# A nanobody against bacteriohemerythrin

The target is bacteriohemerythrin: MQRFAWTEQLQTGVPMIDIQHKELVCAVNDLADAIEQGRGSAAIKQLIAFMKYYAEWHFGNEESCAEKYQCPLAEVNRCAHKQFIEMIEELQQQYRDSQADAAIATQIHGKLADWLVNHIMKIDKQIGQHICAHASG

The starting nanobody, numbered sequentially along its chain: QVQLQESGGGLVQSGGSLRLSCAASRNISSFHDVGWYRQAPGNQRELVASIFLLGGILYVDSVKGRFTISRDIAENTVYLQMNSLNPEDTAVYYCKGQEYTGRGNFDYWGKGTQVTVSS

A model of the two together, with the target as the first chain:
């Protein structure tokens, strides 16, 4: 399974957000490790649940920041965040319904990883640029 | 109800050191981050340093290289080691924990500890 190295290309320029993104990348890689090491369904369920709760916390902070600085993408970002949480919940249900099928766990990892990187690159960096331009003034 | 208790503040000469402690009444790992903030008279409260659930650490530029944040999970305590203090570091220092409960992010603040750096 693919792992993601944290790179400067993922930086938004908002230090609090960047640390939280880095921790999410670490969590995605931990999920990949658990799947490849065969740690069992309890460990995989716990890691997916952790990622969901960490993401919800992180989204709350990011949305508050975007609202505070009146970022143009604030509502697009909030909508994308809601869709991500719904996707995780559907994937958690699918994993349970499959009786913890390893192929479903691999699919979950791929979807979480792809979403996270694309969301940072397409939305969060623009929010970061806006915040940085307005926080100094 | 969570209680965060700061200690370790006091009066110190410029160039000196202090170590602040933030003791939590519950498992410190229940917070997604724990941070130190400071407020000088007439100013807004500002972030100083924060430690995150997976061990990520953030410092503001004005304290980098002088302050070190650390966490002792067994003692339910977060520390701020402050070295090379200068009068601009004079403030009330607050500990803040933030958690997510499924219904939103919630801040828990300590009551603060005074740090005074004399010239």

Every structure and every change in binding here comes from computation, not from experimental observation.

## The loops facing target Y53 and Y54

Our first mutant, L53->P in the binder's CDR2, is predicted to be helpful. Proline rests against target F50 and Y54, just as leucine does, while binder H32 lets go of target Y54 and binder Y100 of target Y53. These contacts don't explain the gain, though proline may stiffen the loop. This mutant becomes the template, the best design so far, on which we build.

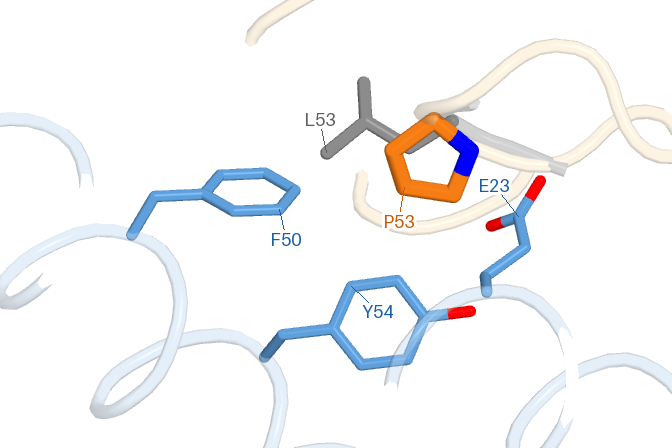
Binder L53->P beside target E23, F50 and Y54, with the old side chain gray, the new one orange and target residues blue. Here and below, any dashes link polar atoms that lie close in one sampled model; the text follows the consensus of the predictions, so the two can differ.

In CDR3, G102->K brings a large predicted loss. The glycine has no stable contact with the target, and the mutant cannot be placed with confidence, so the cause is unclear. We keep the template.

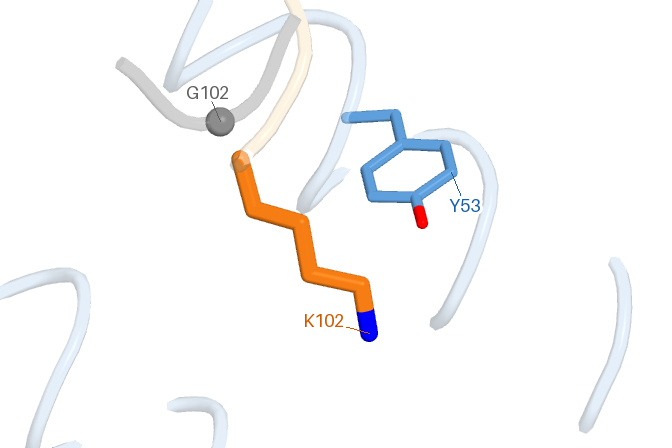
G102->K laid onto the template's pose, near target Y53.

With H32->F in CDR1, computed binding goes up. Histidine touches only target W57, whereas phenylalanine reaches F50, Y53, Y54 and W57. A nonpolar ring plausibly suits this aromatic patch better. Binder L54 also gains contact with target C26, although binder G55 and Q98 lose hydrogen bonds to target E23 and N61, respectively. We carry F32 forward.

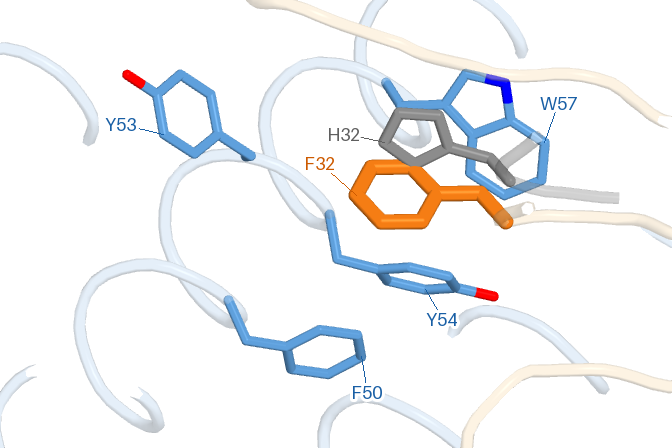
H32->F among target F50, Y53, Y54 and W57.

The combination F32->W/F52->N/P53->G/Y100->S ranks far lower. In the template, binder F32 and P53 cover the aromatic patch, F52 lies against target M16, I19 and E23, and Y100 meets target Y53, E56 and W57. The mutant has no reliable binding pose. Losing so much nonpolar surface may be responsible, but we cannot single out a substitution, and none is kept.

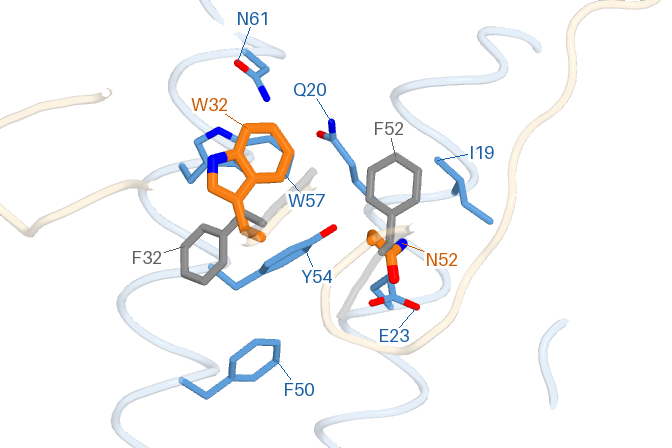
F32->W and F52->N laid onto the template's pose, with target I19, Q20, E23, F50, Y54, W57 and N61.

## From target M16 across to W57

F52->M, in CDR2, is expected to hurt. Methionine still touches target I19 and E23 but gives up M16. Both side chains are hydrophobic, so perhaps a flat, rigid ring fits this surface better than a flexible chain. F52 stays.

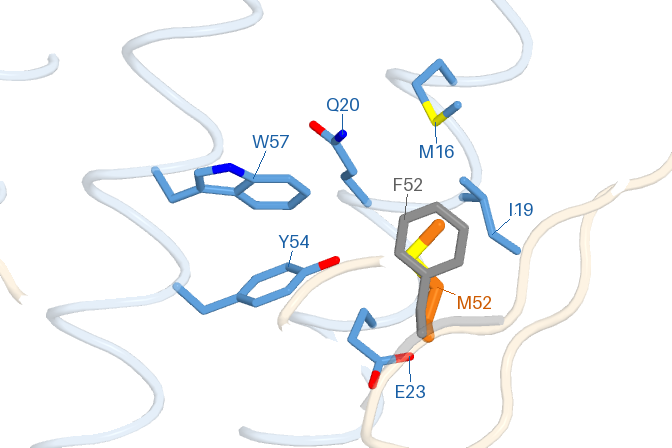
F52->M with target M16, I19, Q20, E23, Y54 and W57.

G102->K comes up again, now on the template carrying F32, and computed binding falls sharply. The glycine here only grazes target Y53 and E56. With lysine there is again no trustworthy pose to interpret, and the template stands.

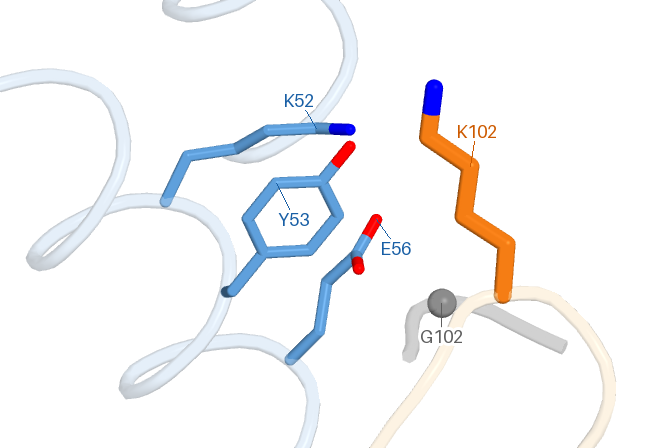
G102->K laid onto the template's pose, near target K52, Y53 and E56.

L58->W, in CDR2, is predicted to be harmless, though no improvement. Leucine covers target P15 and M16, while tryptophan covers M16 and I19, and binder G55 regains its backbone hydrogen bond to target E23. This looks like an even trade of one hydrophobic contact for another, so the template keeps L58.

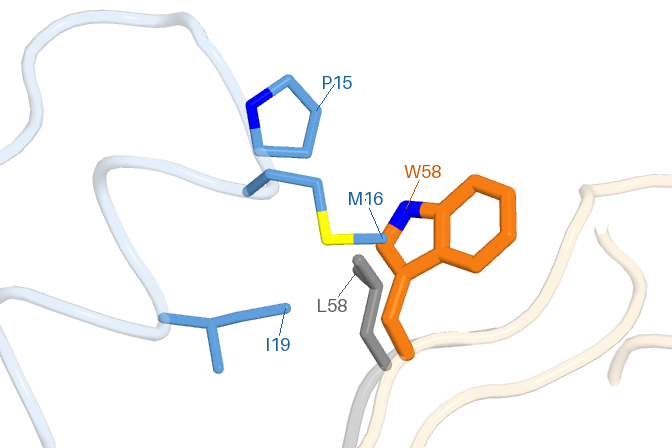
L58->W beside target P15, M16 and I19.

Enlarging the CDR1 ring with F32->W gives a predicted loss. Tryptophan meets the same target residues, F50, Y53, Y54 and W57, and binder F52 and G55 even recover contacts with target Q20 and E23. The contacts don't account for the result, though the larger ring may fit less comfortably. We stay with F32.

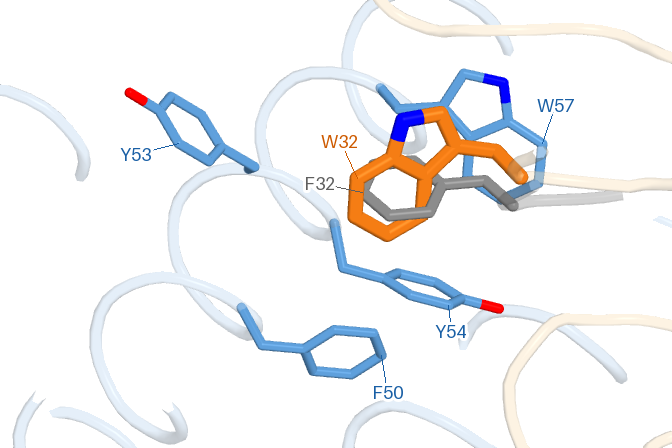
F32->W among target F50, Y53, Y54 and W57.

Next comes D33->V/L58->W/G102->K/N105->L, spanning all three CDRs, and it ranks higher. Binder V33 sits against target W57 as aspartate does, but without a charge beside the ring. W58 again trades target P15 for I19, and K102 now lies against target Y53. L105 only brushes target W57, where asparagine brushes W57 and N61. Binder F52 also regains target Q20, and G55 its hydrogen bond to E23.

Notice that W58 alone is predicted to be neutral and K102 alone very harmful. The surrounding sequence seems to matter, and since V33 and L105 are never tried separately, we cannot assign the credit. The whole set enters the template.

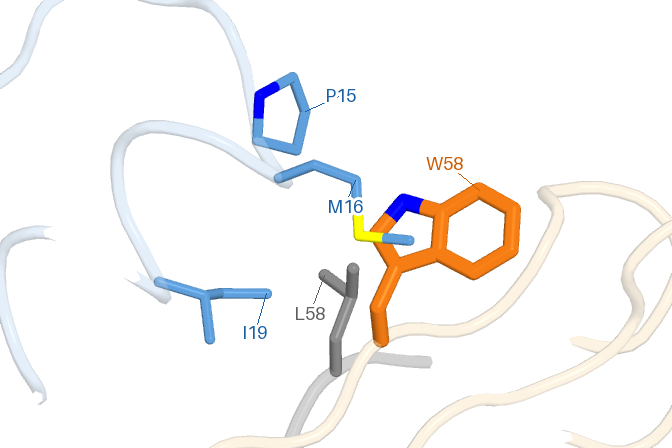
L58->W, one of the combined substitutions, beside target P15, M16 and I19.

## CDR2 around target E23 and F50

G56->A is predicted to be harmful. Alanine keeps the backbone hydrogen bond to target E23 and adds packing against that residue, so an extra contact is not automatically an advantage. The methyl group may crowd the glutamate, or the turn may need a backbone shape that glycine adopts more easily. G56 remains.

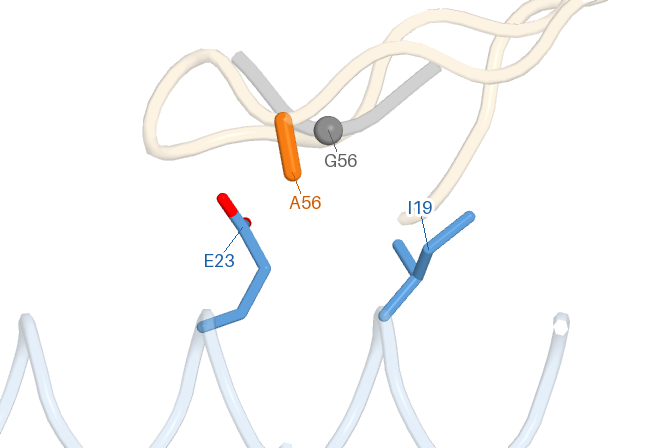
G56->A next to target I19 and E23.

P53->I yields a predicted gain. Isoleucine touches target F50 and Y54, as both proline and leucine do, and binder L54 loses contact with target C26. The contacts therefore don't explain the order of preference. Possibly a side chain that branches close to the backbone fits these rings best. I53 joins the template.

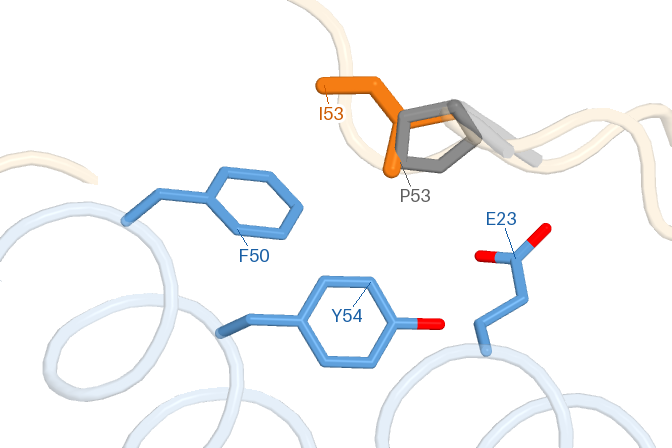
P53->I with target E23, F50 and Y54.

One position along, L54->F ranks much lower. The backbone hydrogen bond to target E23 survives, but the ring leaves target F50 and lies against E23, C26 and A27. Across in CDR3, binder Q98 and Y100 lose their hydrogen bonds to target W57 and E56. The bulkier side chain may be shifting the whole binder, and we retain leucine.

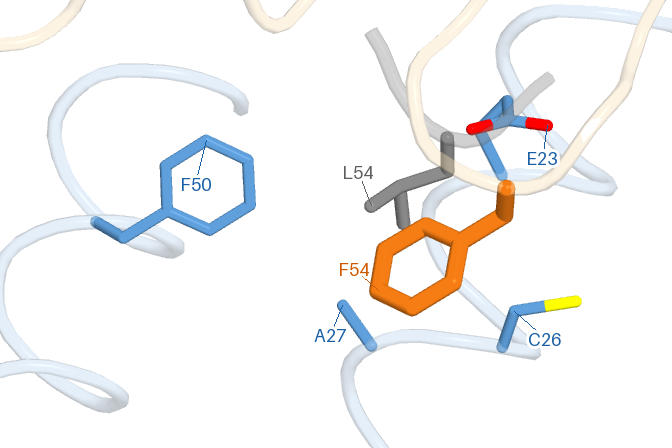
L54->F with target E23, C26, A27 and F50.

Going smaller, L54->A is expected to hurt badly. Alanine also holds the backbone bond to target E23, but its only packing is against C26. Binder I53 comes away from target F50 and Y54, and F32 from Y53, while binder Y100 picks up target A49 and F50. The interface appears to rearrange without leucine, so the template is unchanged.

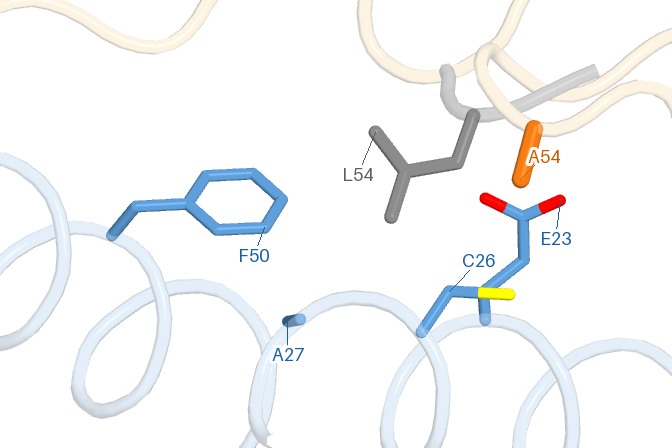
L54->A with target E23, C26, A27 and F50.

The polar alternative, L54->H, is also a large predicted loss. Histidine adds hydrogen bonds to target E23 and D30 and touches C26, yet loses F50. Binder I53 loses target F50 as well, F32 loses Y53, and V33 loses W57. All three replacements give up the contact with F50, which suggests that leucine's fit there helps seat the rest of the binder. L54 stays.

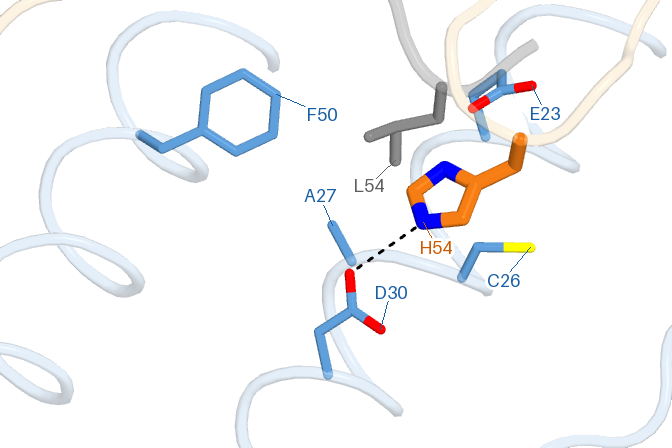
L54->H with target E23, C26, A27, D30 and F50.

## The binder's rings beside target W57

F52->Y leaves computed binding about where it is. Tyrosine keeps target I19, Q20, E23 and W57 and drops M16. Methionine drops M16 too, on an earlier template, so its predicted loss more likely reflects the missing ring than that one contact. With nothing gained, we keep F52.

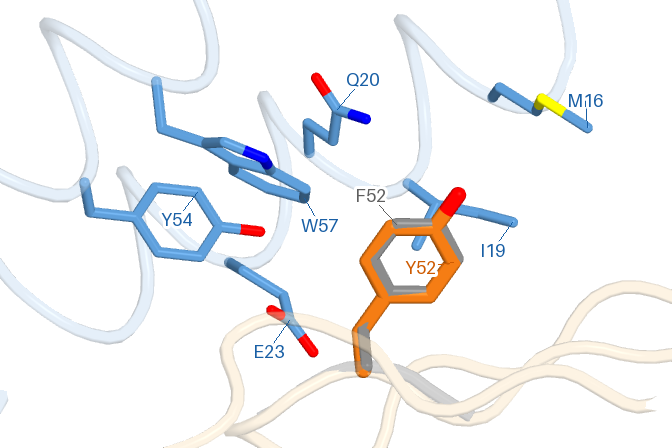
F52->Y with target M16, I19, Q20, E23, Y54 and W57.

With F32->N, computed binding goes down steeply. Asparagine forms a hydrogen bond to target Y53 and still touches Y53 and W57, but no longer reaches F50 or Y54. Binder Y100 gains a backbone hydrogen bond to target Y53 and loses its bond to E56, and K102 leaves target Y53. The new polar contacts apparently cannot replace a ring's coverage of this patch, so F32 remains.

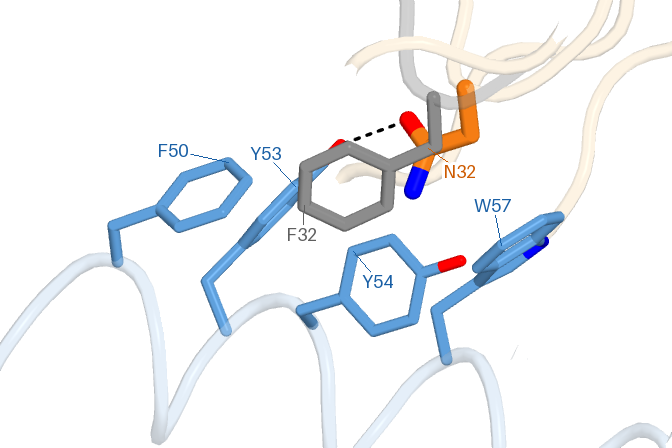
F32->N among target F50, Y53, Y54 and W57.

## The interface as a whole

The best design carries H32->F/D33->V/L53->I/L58->W/G102->K/N105->L. It ranks far above the starting nanobody, and its interface is predicted with confidence.

Its sequence is: QVQLQESGGGLVQSGGSLRLSCAASRNISSFFVVGWYRQAPGNQRELVASIFILGGIWYVDSVKGRFTISRDIAENTVYLQMNSLNPEDTAVYYCKGQEYTKRGLFDYWGKGTQVTVSS

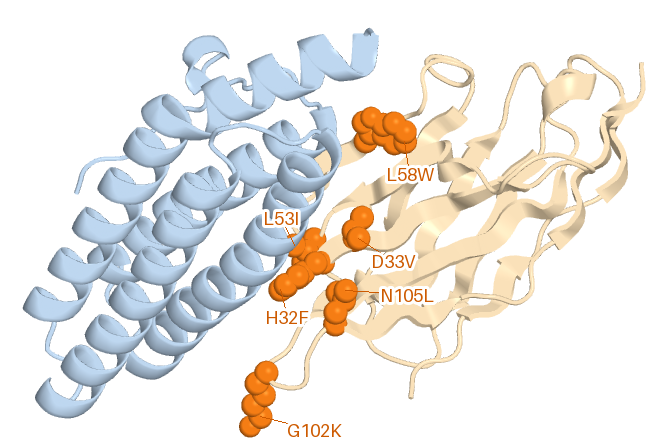
The final complex, with the target pale blue, the binder pale orange and side chains that differ from the start as orange spheres.

So what does this target want? The predictions favor closely fitted nonpolar side chains on its aromatic patch of F50, Y53, Y54 and W57. Among those tried, that means phenylalanine at binder position 32, isoleucine at 53 and leucine at 54.

On the target's neighboring stretch, from M16 to E23, they favor an aromatic ring at binder 52, either phenylalanine or tyrosine, and accept leucine or tryptophan at 58. The backbone of binder L54, G55 and G56 hydrogen-bonds to target E23, with glycine preferred over alanine at 56.

In CDR3, binder Q98 hydrogen-bonds to target W57, and Y100 covers Y53, E56 and W57, though neither is varied alone. V33, K102 and L105 are supported only as a set with W58.

The predictions argue against adding K102 by itself, enlarging or shrinking the side chains at 32 and 54, or giving up the ring at 52. They also discourage trading nonpolar contact with target F50 for new hydrogen bonds.